Mutating a minibinder against a Zn-dependent protease

The starting design is a helical minibinder of 90 residues: GLSREELVQKFDELIAASDSQDVKELLEAIKQILKEVENTKENLELVEKIVKWLERKLEEANASGEGKKGFDAVLEAFDPNAIARRRRAR

Its target is a Zn-dependent protease from Actinomycetes, or possibly one domain of it: MMEQRYETYERARLFFELRDPAEAARILEPLAEEQPGNRTVIELLGRAYFHSAQLSRAEETFRRLVDLDPCNAWAHEVLARTLERQSRPGEAEPFRKLALAMGGKTAY

Predicted starting complex, target first:
Amino acid sequence: MMEQRYETYERARLFFELRDPAEAARILEPLAEEQPGNRTVIELLGRAYFHSAQLSRAEETFRRLVDLDPCNAWAHEVLARTLERQSRPGEAEPFRKLALAMGGKTAY
Amino acid sequence: GLSREELVQKFDELIAASDSQDVKELLEAIKQILKEVENTKENLELVEKIVKWLERKLEEANASGEGKKGFDAVLEAFDPNAIARRRRAR
């Protein structure tokens, strides 16, 4: 149901804003699985994983976002950051360069 | 997958499909990154996804009758929601 999914998303966003990203991620996981092409849900889920230090899951999630939206400067930037936090700066380099080329500034 | 040389040629074609200097500069910057990254399967697949996305947008613009203007408009504003999210993502 569209209305129920919107309410679920907004609840997750509230937990994220209240600095409980782990709870936000738990709420978003089934929603993202149900809607694999929903960029808004996938973006917040990735942020929730990132800010709850679930970096492997954040990486997987941001790679899905890059696949859906390959010219999204922000998606490339957050994927690069996620890889850098995992001590993989060489793997982050192409994404960081693409984010800059696409007009993205650091905006976390 | 496509080779680096094949991907460079596709960028040249995409650049020629634009009348916007801003879009041409964006595509040239991405093309230059393609030339600089390590020649690994992962890096070439990343850029190939970008090329395929761009080709689809050009195809859509041509199908709608907008042509080069439609292609340029998409690229100049292709993610306004991401811009807003970036400003809020601290």

All structures and binding effects described here are computed predictions, not laboratory measurements.

The binder rests on the target through helices 2 and 3. From helix 2, L26 and I30 meet target M102, A29 meets A101, and I33 lies against K97 and L98, while the nearby loop residue V37 covers target P94. From helix 3, L46 contacts target F95 and L98, I50 contacts P70 and L98, W53 covers P70 and C71, and L54 reaches C71. Salt bridges join binder E36 to target K97 and binder K49 to target D67, while binder E42 sits near the like-charged target E91.

Trial 1. K49E/I50T changes the lysine paired with target D67 and the isoleucine against target P70 and L98. For this binder, the pair is predicted to hinder binding severely. No reliable bound arrangement emerges. Charge repulsion and lost hydrophobic contact are both plausible causes.

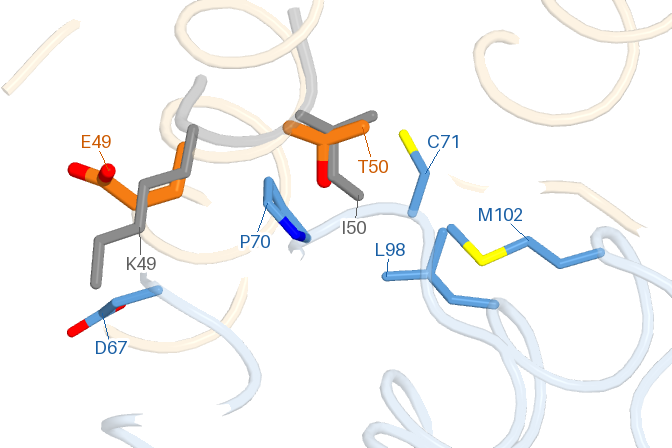
K49E/I50T near target D67, P70 and L98, with old side chains gray, new ones orange and target residues blue. The close-ups each come from a single predicted structure, whose polar contacts are dashed; only those that persist from model to model count as bonds in the text.

Trial 2. L46W enlarges the leucine resting on target F95 and L98. The computed verdict is greatly reduced binding. The binder cannot be placed with confidence, perhaps because an indole is too bulky for the space against this target helix.

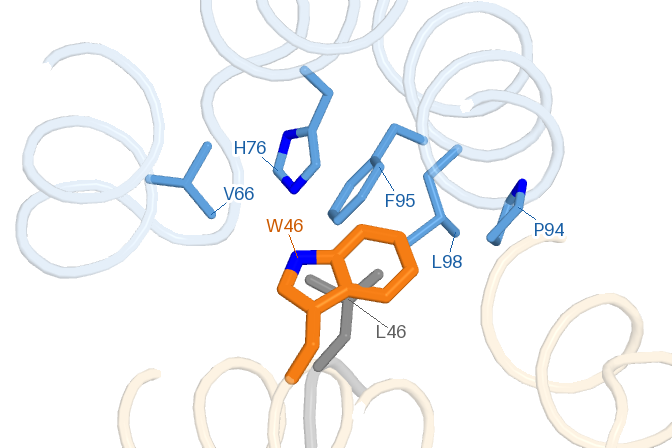
L46W with target V66, H76, P94, F95 and L98.

Trial 3. I30F/I50F replaces two isoleucines, the first on target M102 and the second on P70 and L98. It would seem that the pair leaves predicted affinity far lower. The complex is too uncertain to read, though either rigid ring might crowd the interface.

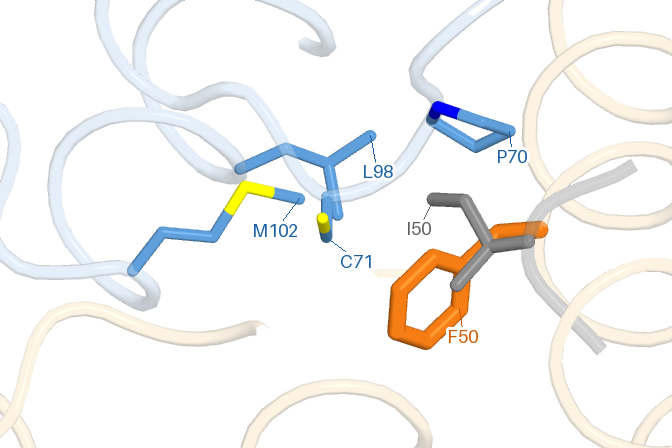
I50F with target P70, C71, L98 and M102.

Trial 4. Here I50Y is examined, altering only the isoleucine on target P70 and L98. Modelled binding is sharply diminished, with no dependable pose. Alongside the threonine and phenylalanine variants, this suggests that the site prefers a medium-sized aliphatic residue, although only tyrosine is tested alone.

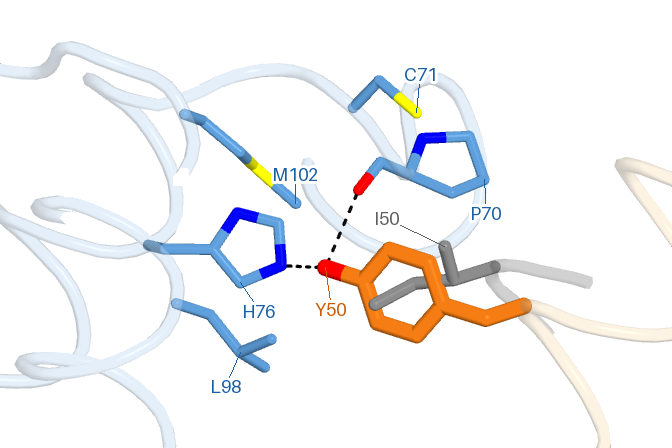
I50Y with target P70, H76, L98 and M102.

Trial 5. A89R adds a charge at a helix 5 position with no lasting target contact. It renders the binder neither more nor less potent in predicted binding. The arginine finds no steady partner either, which probably explains the indifference.

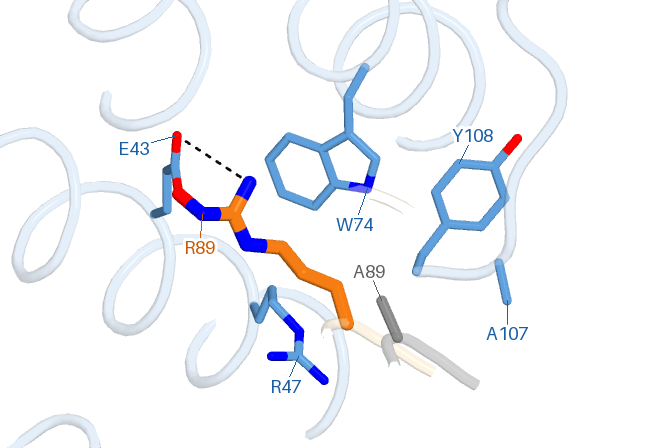
A89R with target E43, R47, W74 and Y108.

Trial 6. R90K exchanges the binder's last residue, which has no regular contact with the target. For this binder, the mutation is predicted to be essentially binding-neutral. Lysine keeps the charge and is just as uninvolved.

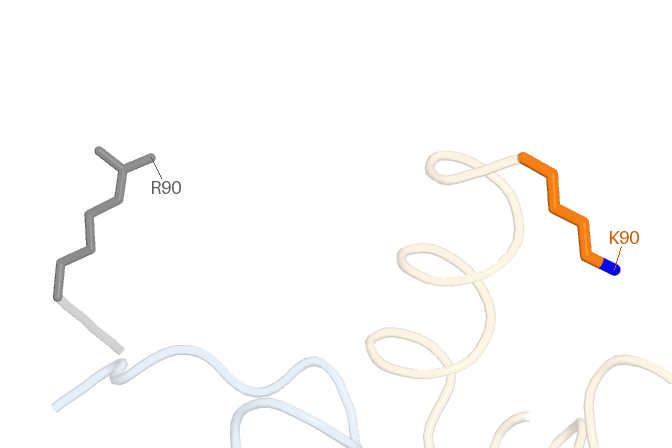
R90K, with the old binder laid onto the new pose and no target residue close enough to draw.

Trial 7. A82L/A89V enlarges two helix 5 alanines, neither steadily touching the target. The modelled verdict is roughly unchanged binding. Neither replacement engages the target, so the extra hydrophobic surface presumably goes unused.

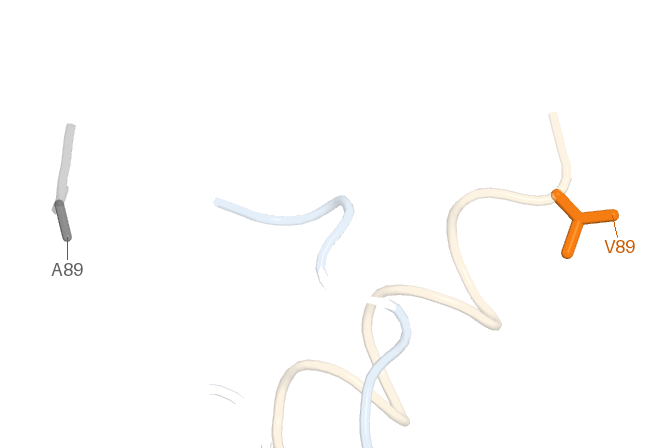
A89V, with the old binder overlaid on the new pose and no target residue nearby.

Trial 8. I30W/K49H/F78N alters the isoleucine on target M102, the lysine paired with D67 and a helix 4 phenylalanine grazing C71. It would seem that the combination leaves computed affinity much lower. No trustworthy pose remains. Crowding by tryptophan or a lost salt bridge could contribute, but no single mutation can be blamed.

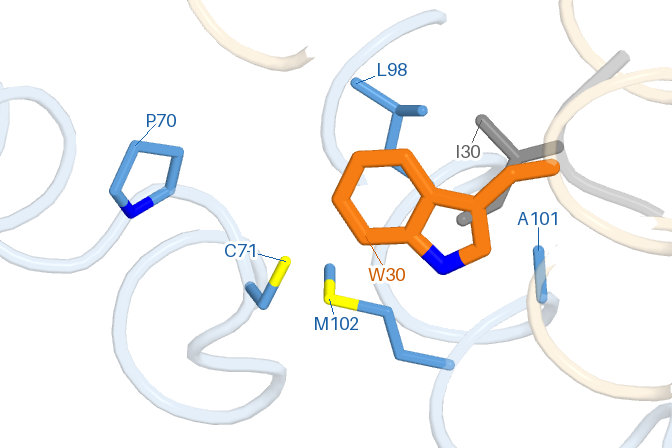
I30W with target L98, A101 and M102.

Trial 9. Here A82V/A89R is examined, again at the two alanines lacking steady target contacts. Predicted binding is largely unaffected. The binder shifts on the target, yet neither new residue gains a lasting partner. The starting design remains the running best.

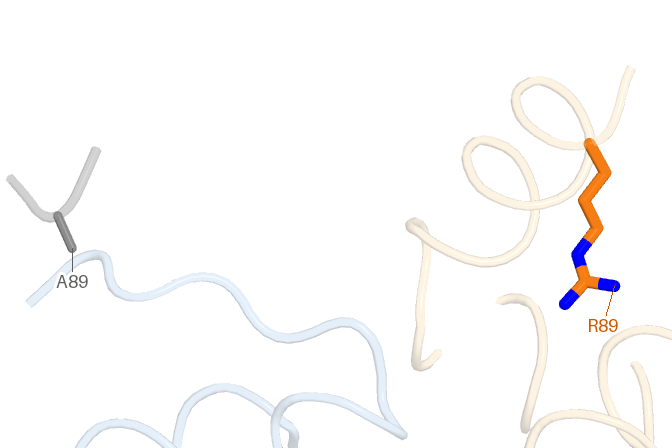
A89R, with the old binder superimposed on the new pose and no target residue in range.

Trial 10. D79F replaces a loop aspartate that only brushes target N72. It renders the binder far more potent in predicted binding, and this variant becomes the running best. F79 lies against target C71 and M102, likely burying sulfur-containing, nonpolar side chains that suit a ring better than a carboxylate. Elsewhere, binder L34 gains contact with target L98 and binder K49 with P70, while binder L26, A29 and L54 loosen from M102, A101 and C71 respectively.

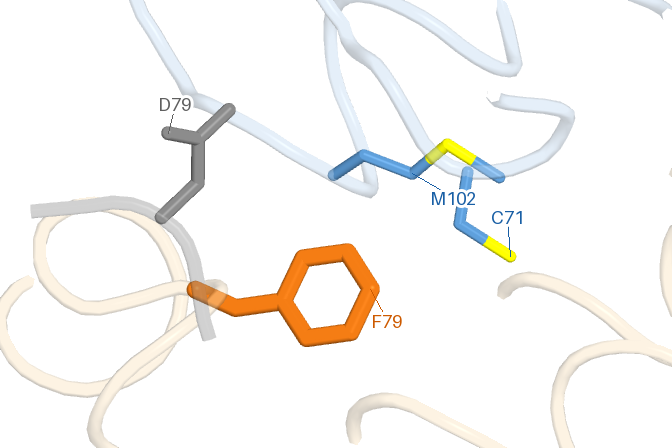
D79F with target C71 and M102, the old binder laid onto the new pose.

Trial 11. L26V/F78Q changes a leucine now skimming target A101 and M102 and a phenylalanine now resting on C71. For this binder, the pair is predicted to help binding, and both mutations are carried forward. Q78 stays against target C71 and hydrogen-bonds to its backbone, whereas V26 merely grazes A101. Binder R85 gains a hydrogen bond to the target G104 backbone, and binder L34 eases off L98. The new bonds may explain the gain, though neither mutation is isolated.

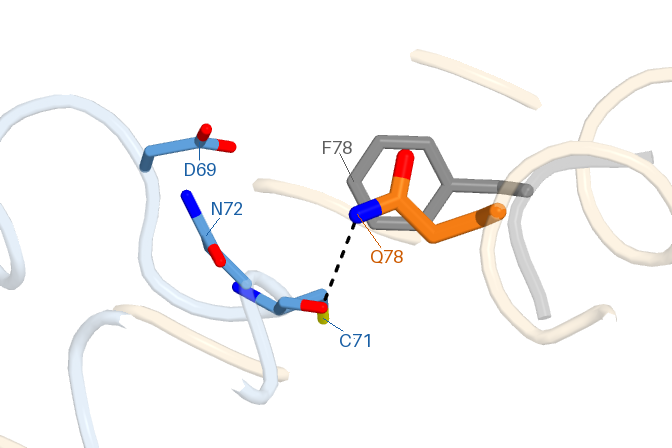
F78Q with target D69, C71 and N72.

Trial 12. A82G removes a methyl group that by now sits on target M102. The predicted verdict is about unchanged binding, so alanine stays. Glycine only skims target A101, M102 and G103, and binder R86 loses its hydrogen bond to the A101 backbone. These contacts apparently contribute little.

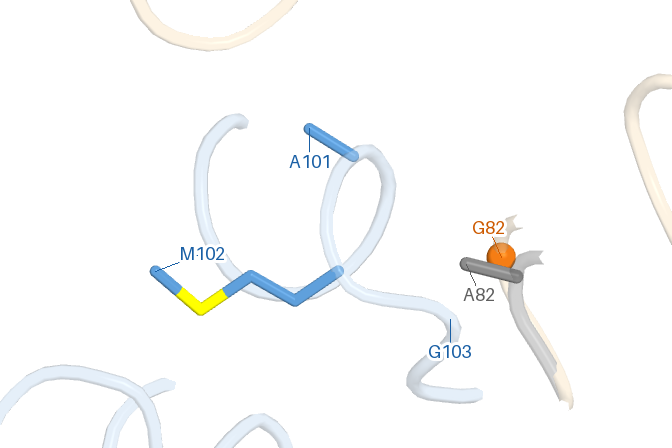
A82G with target A101, M102 and G103.

Trial 13. V26I/L34K changes two helix 2 residues in faint contact with target A101 and L98 respectively. It would seem that the pair leaves expected affinity about where it was, and neither is kept. I26 still grazes A101, K34 has no steady partner, and binder N43 meets target P94. Both mutated sites are probably too peripheral to matter much.

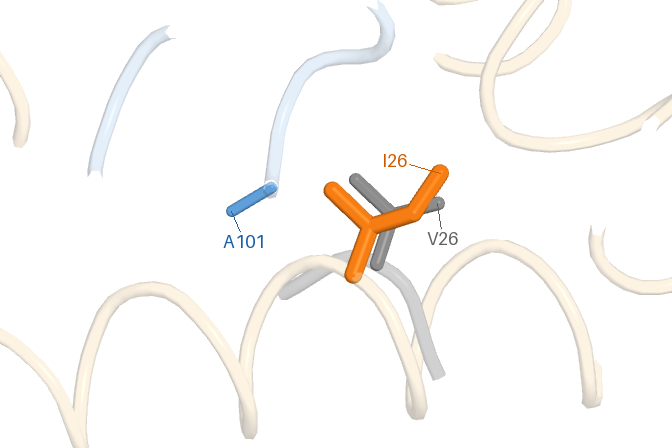
V26I beside target A101.

Trial 14. Here I30L/I33T/A82W is examined, where I30 and A82 touch target M102 and I33 touches K97 and L98. Computed binding is essentially unaffected, and the running best stands. L30 spans target A101 and M102, T33 keeps both partners, and W82 makes only glancing contact. Binder A29, N43 and I50 pick up target A101, P94 and C71 respectively, while binder R86 loses its bond to A101. Gains and losses may cancel.

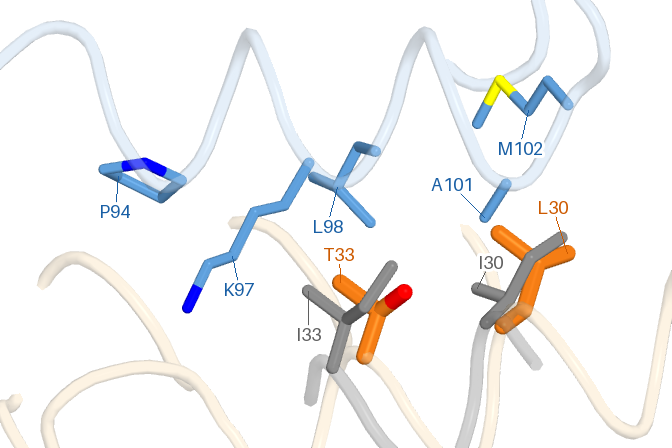
I30L and I33T with target K97, L98, A101 and M102.

Trial 15. N81D puts a charge on the helix 5 residue lying against target G103. It renders the binder neither more nor less potent in modelled binding and is not retained. The similarly shaped aspartate keeps that contact. Binder I50 reaches target M102, perhaps offsetting the loss of the bond between binder R85 and target G104.

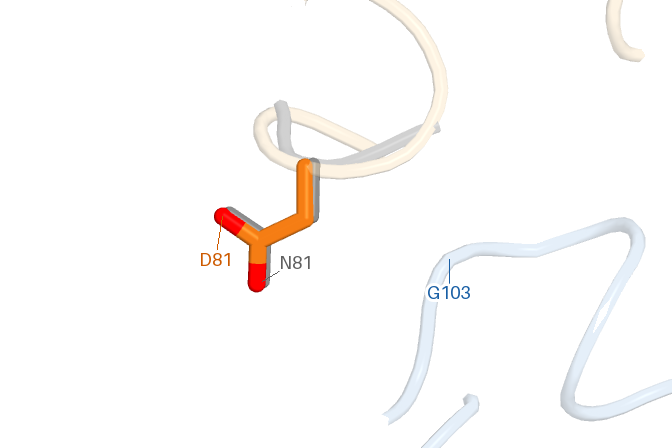
N81D beside target G103.

Trial 16. A29L/W53F/A82Y changes the alanine grazing target A101, the tryptophan over P70 and C71, and the alanine on M102. For this binder, the set is predicted to hinder binding, and it is dropped. L29 settles on A101 and F53 keeps both partners, but Y82 only brushes A101 and G103, and binder R85 and R86 lose their bonds to the target backbone. The smaller ring at 53 or a disturbed helix 5 could be responsible, although bulk at 82 is tolerated in trial 14.

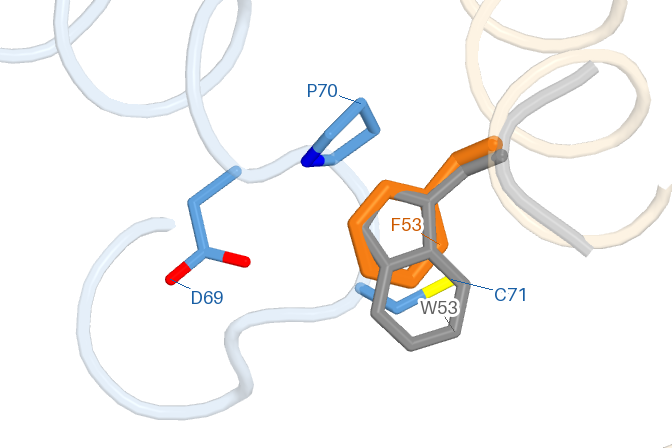
W53F with target D69, P70 and C71.

Trial 17. A29D/I33V/V47F changes the alanine grazing target A101, the isoleucine on K97 and L98, and a helix 3 valine without steady target contact. The predicted verdict is improved binding, and all three are kept. D29 and V33 preserve their predecessors' contacts, F47 reaches target L98, and binder I50 adds M102. Fuller burial of L98 and M102 is a plausible reason, but the credit belongs to the set.

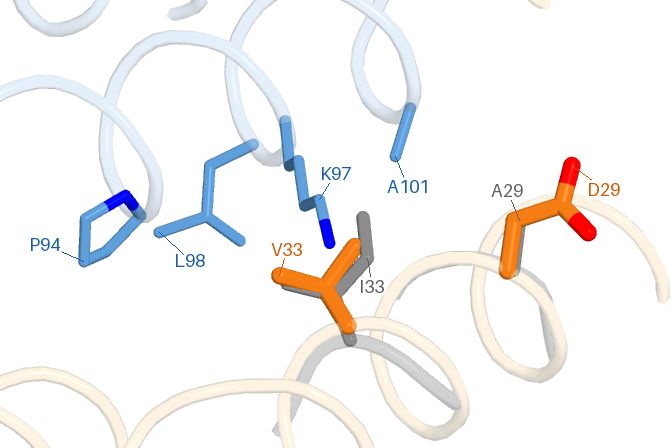
A29D and I33V with target P94, K97, L98 and A101.

The overall best design carries L26V/A29D/I33V/V47F/F78Q/D79F and is predicted to bind far better than the start: GLSREELVQKFDELIAASDSQDVKEVLEDIKQVLKEVENTKENLELFEKIVKWLERKLEEANASGEGKKGFDAVLEAQFPNAIARRRRAR

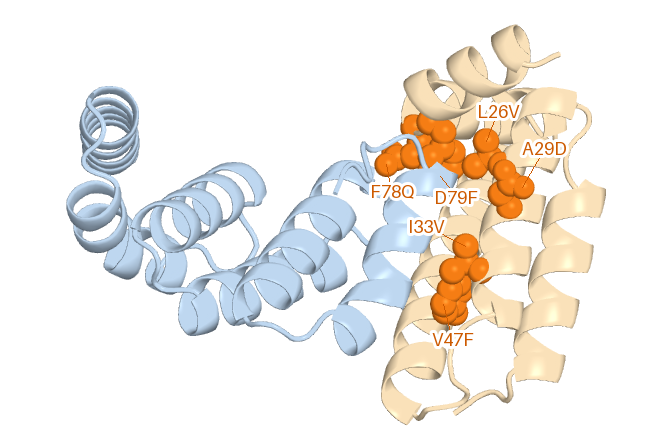
The final complex, with the target pale blue, the binder pale orange and side chains that differ from the start as orange spheres.

Against this target, the predictions favor close hydrophobic coverage of the helix bearing P94, F95, L98 and M102 and of the loop at P70 and C71. On the binder, that means aliphatic side chains at 30, 33, 37, 46, 50 and 54, and aromatic ones at 47, 53 and 79, with the clearest evidence for F79. Around this patch, the favored design pairs binder E36 with target K97 and binder K49 with target D67, and offers the target C71 backbone a hydrogen bond from Q78.

Binder positions 81, 82, 89 and 90 appear more permissive. The predictions argue against tryptophan at 46 and tyrosine at 50. Less certainly, since these mutations come in combinations, they also disfavor aromatics at 30, threonine or phenylalanine at 50, a smaller ring at 53 and loss of the positive charge at 49.